# Nanobody designs against Entomospira thioredoxin

The target, thioredoxin from Entomospira: MVKHLTKETFQAAIDEDKLTMVDFWAEWCGPCRMLGPVLDDIAKTMSDKVSVCKVNTDLEQELAMRYNISSIPCVIYFRKGEALRASLGFKPKENFVKEIDELLGK

The starting nanobody, numbered sequentially rather than by an antibody scheme: QVQLQESGGGLVQAGGSLRLSCAASGSISSFDRLGWYRQAPGKQRELVAVILDRITLYADSVKGRFTISRDNAKNTVYLQMDSLRPEDTAVYYCNAGRFSRLDSRYWGQGTQVTVSS

Every structure and outcome here was computed, and none was measured.

## Design 1: positions 57, 99 and 102

The replacements were L to F at position 57 in CDR2, and F to I at 99 and L to H at 102 in CDR3. L57 had rested on the target's Y67 and I76, F99 on its L84 and R85, and L102 on its R79, L84 and L103.

As a result, predicted affinity was lost relative to the starting baseline. No reliable pose emerged, and with three hydrophobic contacts altered together, none could be singled out.

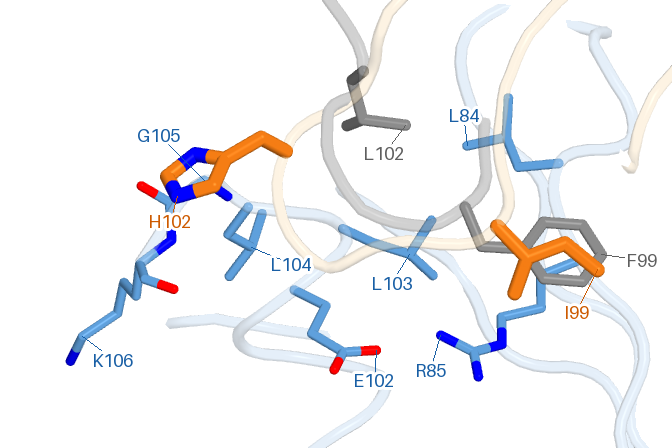
F to I at 99 and L to H at 102, overlaid on the earlier pose near the target's L84, R85 and L103, with old side chains gray, new ones orange and target residues blue. Each close-up shows one of several predicted models, with close polar atoms joined by dashes; only those that persist from model to model count as bonds in the text.

## Design 2: position 33

R to Q at position 33 changed a CDR1 residue that lay against the target's L84.

The variant's predicted affinity decreased, and its placement became uncertain. Glutamine is shorter and uncharged, so arginine's reach or charge probably mattered along this target strand, which also carries E82.

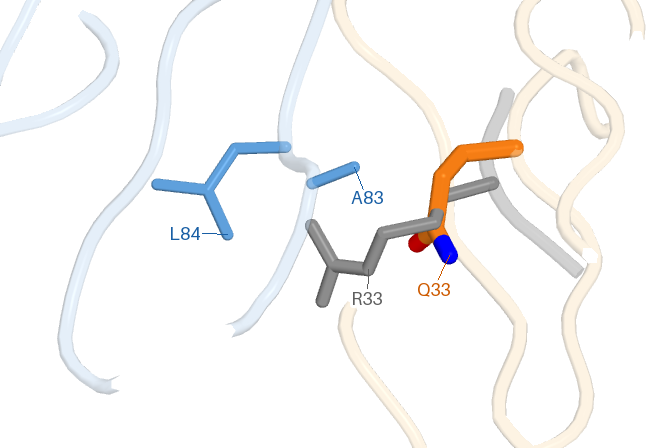
R to Q at 33, beside the target's A83 and L84.

## Design 3: position 55

I to L at position 55 moved a side-chain branch in CDR2, where I55 had touched the target's A86 and L88.

As far as predicted binding went, this was about neutral, and the baseline stayed. L55 leaned on the target's I76 instead, apparently trading one hydrophobic contact for another of similar worth.

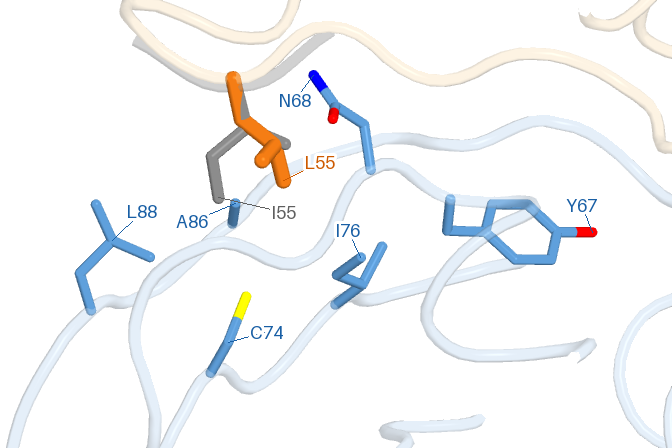
I to L at 55, among the target's I76, A86 and L88.

## Design 4: position 99

F to S at position 99 removed the CDR3 ring that covered the target's L84 and R85.

Upon this replacement, the complex was predicted to form less readily, with no dependable pose. A small polar serine presumably could not cover the leucine and the aliphatic stem of the arginine.

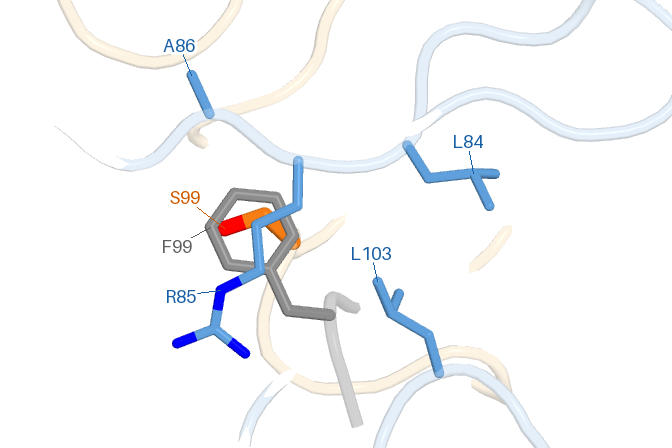
F to S at 99, near the target's L84, R85 and L103.

## Design 5: positions 32, 55 and 100

This design combined D to N at position 32, I to L at 55 and S to R at 100. D32, in CDR1, had no steady partner. I55 touched the target's A86 and L88, and S100, in CDR3, grazed its E102, L103 and G105.

The predicted effect on binding was an improvement, and all three replacements entered the baseline. N32 still had no partner, L55 rested on the target's A86, and R100 grazed the same residues as before, while the binder's R101 gained contact with the target's G105. These small shifts hardly explained the gain. A more positive binder may have suited the target's nearby glutamates, but neither charge change was tested alone.

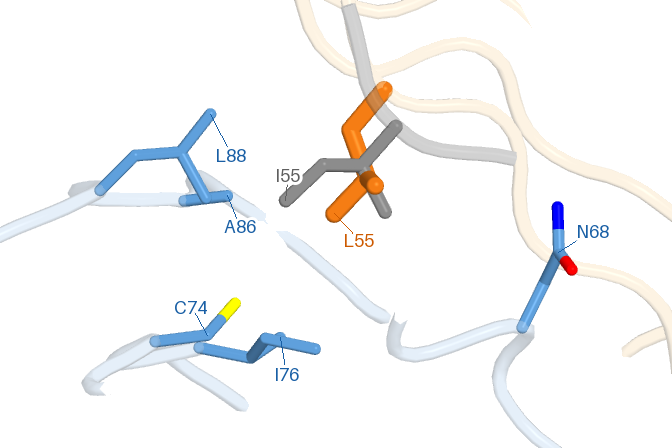
I to L at 55, with the target's C74, I76, A86 and L88.

## Design 6: positions 52, 55 and 102

The replacements were L to F at position 52, L to A at 55 and L to V at 102. In CDR2, L52 lay along the target's A83, L84 and R85, and L55 on its A86. L102 touched the target's R79, L84 and L103, with a backbone hydrogen bond to the last.

As a result, much predicted affinity was lost, and the binder could not be placed reliably. Crowding at 52 or lost packing at the other two sites could each have contributed.

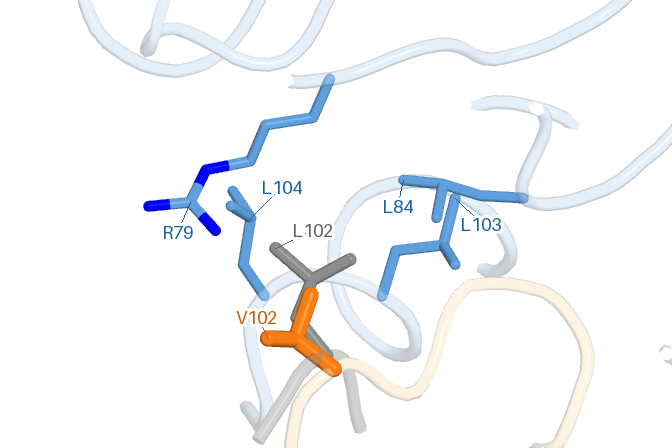
L to V at 102, overlaid on the earlier pose near the target's R79, L84 and L103.

## Design 7: positions 55, 100 and 101

Here L to I at position 55 came with R to F at 100 and R to W at 101. L55 touched the target's A86, and R100 skimmed the end of its C-terminal helix. R101 touched the target's G105 and made a backbone hydrogen bond with its E102.

The variant's predicted affinity decreased sharply, leaving no trustworthy pose. Since I and L had been interchangeable at 55 earlier, I suspected the two bulky aromatics, which replaced positive charges beside an acidic helix.

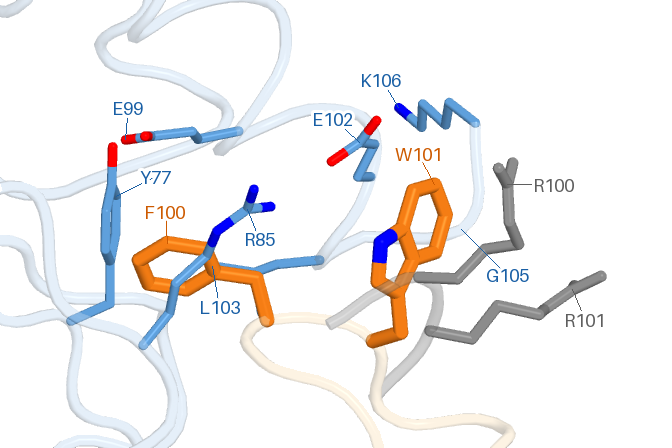
R to F at 100 and R to W at 101, overlaid on the earlier pose near the target's E99, E102 and G105.

## Design 8: positions 57, 101 and 105

The replacements were L to P at position 57, R to T at 101 and R to S at 105. L57 sat on the target's Y67 and I76, and R101 engaged its E102 and G105. R105, in CDR3, formed a salt bridge with the target's E82 but lay close to its like-charged R79.

For predicted binding, the combination was highly beneficial and became the baseline. P57 kept the contact with the target's Y67, T101 only brushed its E102, and S105 hydrogen-bonded to its E82. Elsewhere, the binder's R33 gained a salt bridge with that glutamate, and its N32 and D53 gained hydrogen bonds to the target's backbone at L84 and A86, respectively. F99 lost contact with the target's L84. Removing R105 may have relieved repulsion and let the binder settle along the strand, though the other replacements could have helped.

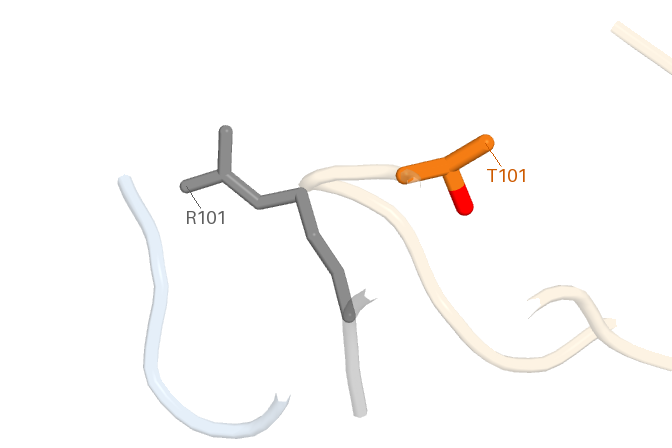
R to T at 101, with the old binder overlaid on the new pose and no target residue near enough to draw.

## Design 9: position 105

S to R at position 105 restored the original residue where serine had hydrogen-bonded to the target's E82.

Upon this reversal, the complex was predicted to form far less readily, and its pose was unresolved. This isolated serine as important in the new baseline. Arginine probably brought back repulsion from the target's R79 and competed with the binder's R33 for the glutamate.

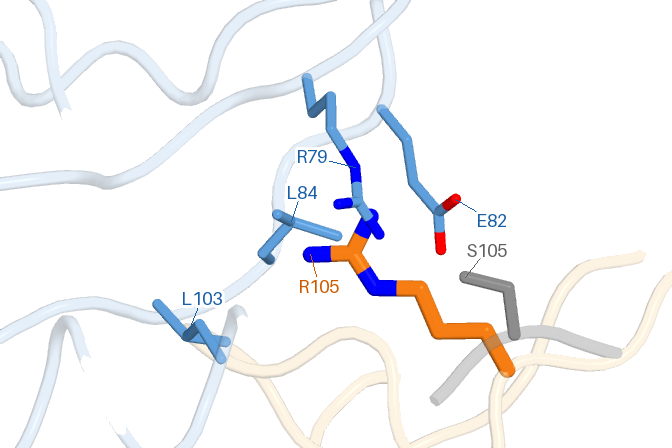
S to R at 105, overlaid on the earlier pose near the target's R79, E82 and L84.

## Design 10: positions 99, 104 and 105

This design joined F to S at position 99, S to E at 104 and S to R at 105. F99 lay on the target's R85, S104 had no steady partner, and S105 bonded to the target's E82.

The predicted effect on binding was a large reduction, with no credible pose. The replacements at 99 and 105 had each been unfavorable alone, so little could be learned about glutamate at 104.

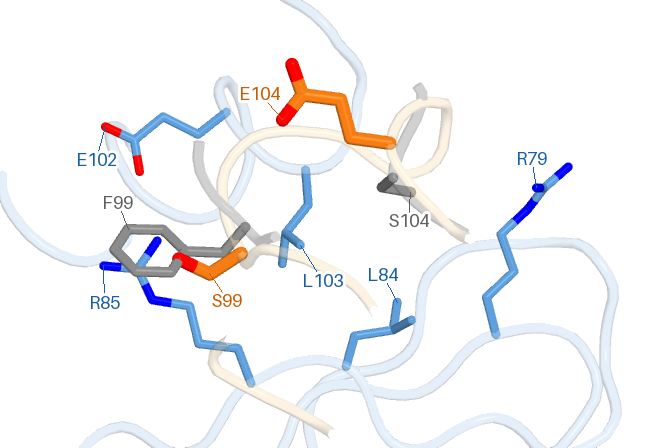
F to S at 99 and S to E at 104, near the target's R79, L84, R85 and E102.

## Design 11: position 52

L to W at position 52 enlarged the CDR2 residue that spanned the target's strand from A83 to A86.

As a result, a great deal of predicted affinity was lost, along with any clear placement. Leucine already fitted closely, and an indole probably held the binder too far away to keep its hydrogen bonds to the strand.

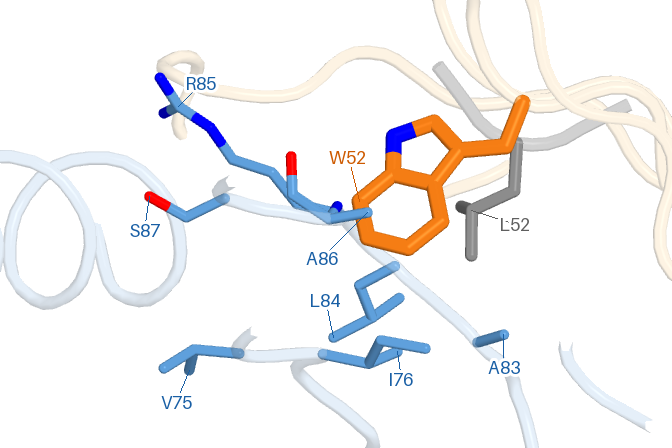
L to W at 52, overlaid on the earlier pose beside the target's I76 and A83 through S87.

## Design 12: position 105

S to D at position 105 introduced a carboxylate in place of the hydroxyl bonded to the target's E82.

The variant's predicted affinity decreased steeply, and no settled pose remained. Aspartate would lose that hydrogen bond and repel the glutamate. With both charges now disfavored, the site seemed to suit a small, neutral donor.

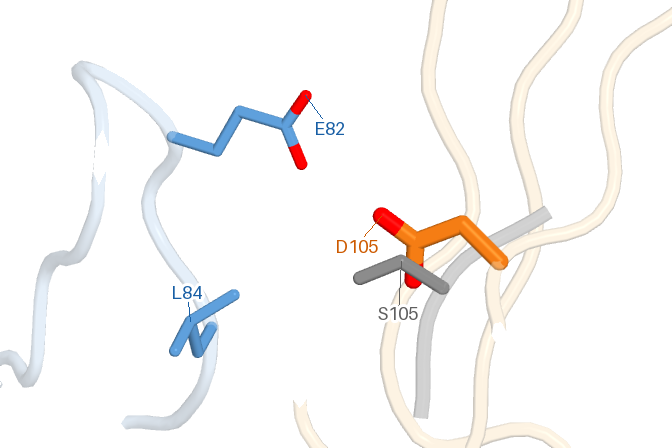
S to D at 105, beside the target's E82 and L84.

## Design 13: positions 56, 99 and 105

T to N at position 56 accompanied F to S at 99 and S to R at 105. T56, in CDR2, just reached the target's N68, while F99 touched its R85 and S105 its E82.

As far as predicted binding went, the set was strongly detrimental, and the binder's position was indeterminate. The two CDR3 replacements could have accounted for that, leaving asparagine's own effect unknown.

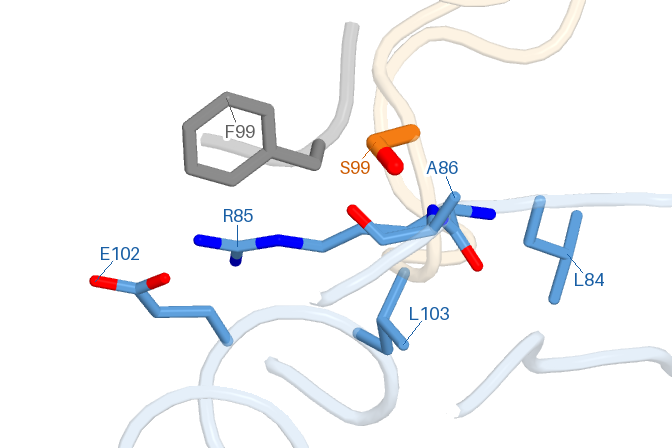
F to S at 99, overlaid on the earlier pose near the target's L84, R85 and L103.

## Design 14: positions 57, 99 and 101

The replacements were P to I at position 57, F to T at 99 and T to R at 101. P57 rested on the target's Y67, F99 on its R85, and T101 lightly on its E102.

Upon these replacements, the complex was predicted to form much less readily and had no convincing pose. Losing the ring at 99 was a plausible cause, but the other two changes were not separable from it.

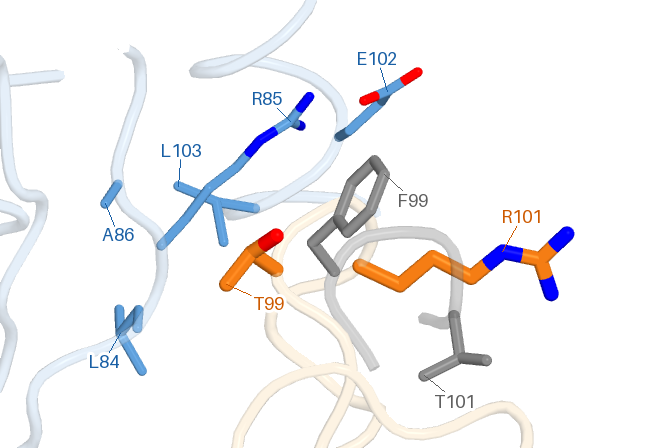
F to T at 99 and T to R at 101, overlaid on the earlier pose near the target's R85, E102 and L103.

## Design 15: position 102

L to P at position 102 changed a CDR3 residue that by now only grazed the target's G105.

The predicted effect on binding was a large improvement, and proline joined the baseline. P102 made no steady contact itself. However, the binder's F99 gained packing against the target's E99 and E102, and its D53 formed a salt bridge with the target's R85, while its R100 lost one with the target's E102. Proline restricts the backbone, so it probably acted by shaping CDR3 to present the phenylalanine better.

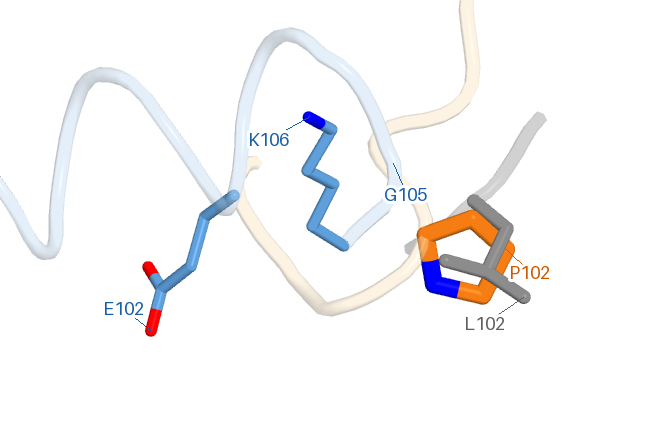
L to P at 102, near the target's E102, G105 and K106.

## Design 16: positions 33, 52 and 99

This design combined R to H at position 33, L to A at 52 and F to Y at 99. R33 formed a salt bridge with the target's E82, lay against its L84 and hydrogen-bonded to that residue's backbone. L52 spanned the target's A83 to A86, and F99 touched its R85, E99, E102 and L103.

As a result, predicted affinity was lost by a wide margin, and no pose could be trusted. Histidine likely lacked the reach and alanine the bulk, so tyrosine could not be judged alone.

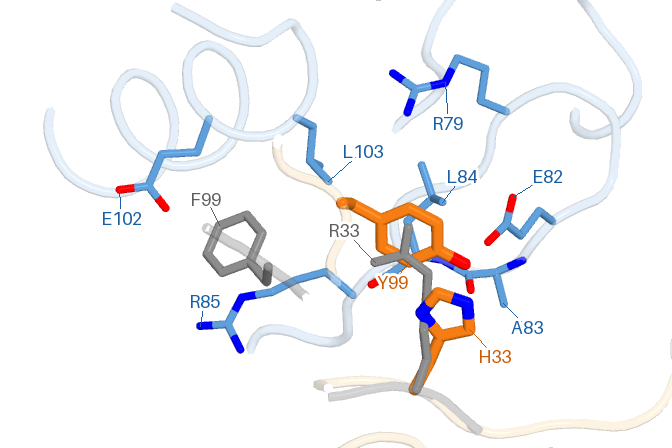
F to Y at 99 and R to H at 33, overlaid on the earlier pose near the target's E82, L84, R85 and E102.

## Design 17: positions 33, 58 and 99

The replacements were R to V at position 33, Y to Q at 58 and F to Q at 99. R33 held the target's E82 and L84, Y58 in CDR2 made a backbone hydrogen bond with its R66, and F99 sat between its R85 and C-terminal helix.

The variant's predicted affinity decreased greatly, without a well-defined pose. A backbone bond can survive a side-chain change, so the lost arginine and phenylalanine were the likelier causes.

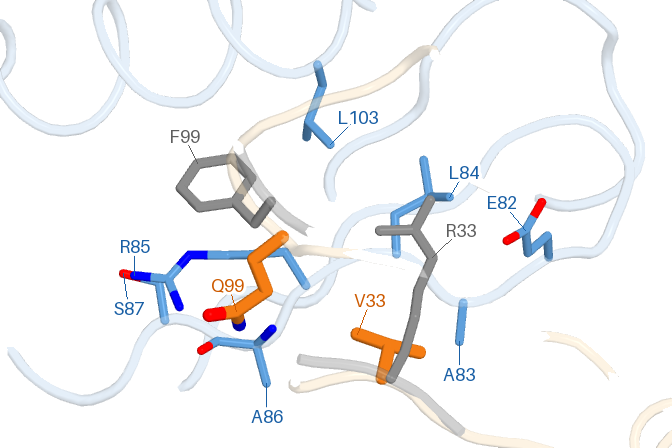
F to Q at 99 and R to V at 33, overlaid on the earlier pose near the target's E82, L84, R85 and L103.

## What this target wants from a binder

Design 15 was the best overall, with a confident modelled interface and far better predicted binding than the start. It carried N32, L55, P57, R100, T101, P102 and S105.

Its sequence: QVQLQESGGGLVQAGGSLRLSCAASGSISSFNRLGWYRQAPGKQRELVAVILDRLTPYADSVKGRFTISRDNAKNTVYLQMDSLRPEDTAVYYCNAGRFRTPDSSYWGQGTQVTVSS

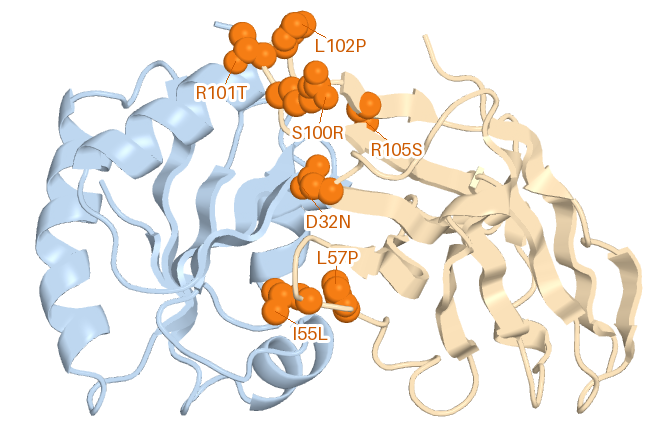
The final complex, with the target pale blue, the binder pale orange and side chains that differ from the start as orange spheres.

The predictions favored a close fit along the target's strand from E82 to A86. The binder's N32, R33, Y37 and D53 hydrogen-bonded to its backbone, L52 lay across it, and D53 paired with the target's R85. The target's E82 was best met by arginine at binder position 33 and a small, neutral serine at 105, supported by Y37, N95 and W107.

On one flank, the models favored phenylalanine at 99 against the target's R85 and C-terminal helix, with proline at 102 probably shaping the loop. On the other, leucine or isoleucine served at 55, P57 met the target's Y67, and Y58 and D60 held its R66. N32, P57, R100 and T101 arrived only in combinations, so their individual value remained uncertain.

The predictions argued against either charge at 105, tryptophan at 52, glutamine at 33 and serine at 99. More tentatively, since the evidence came from combined replacements, they also discouraged shrinking L52, other substitutes for R33 or F99, and bulky aromatics at 100 and 101.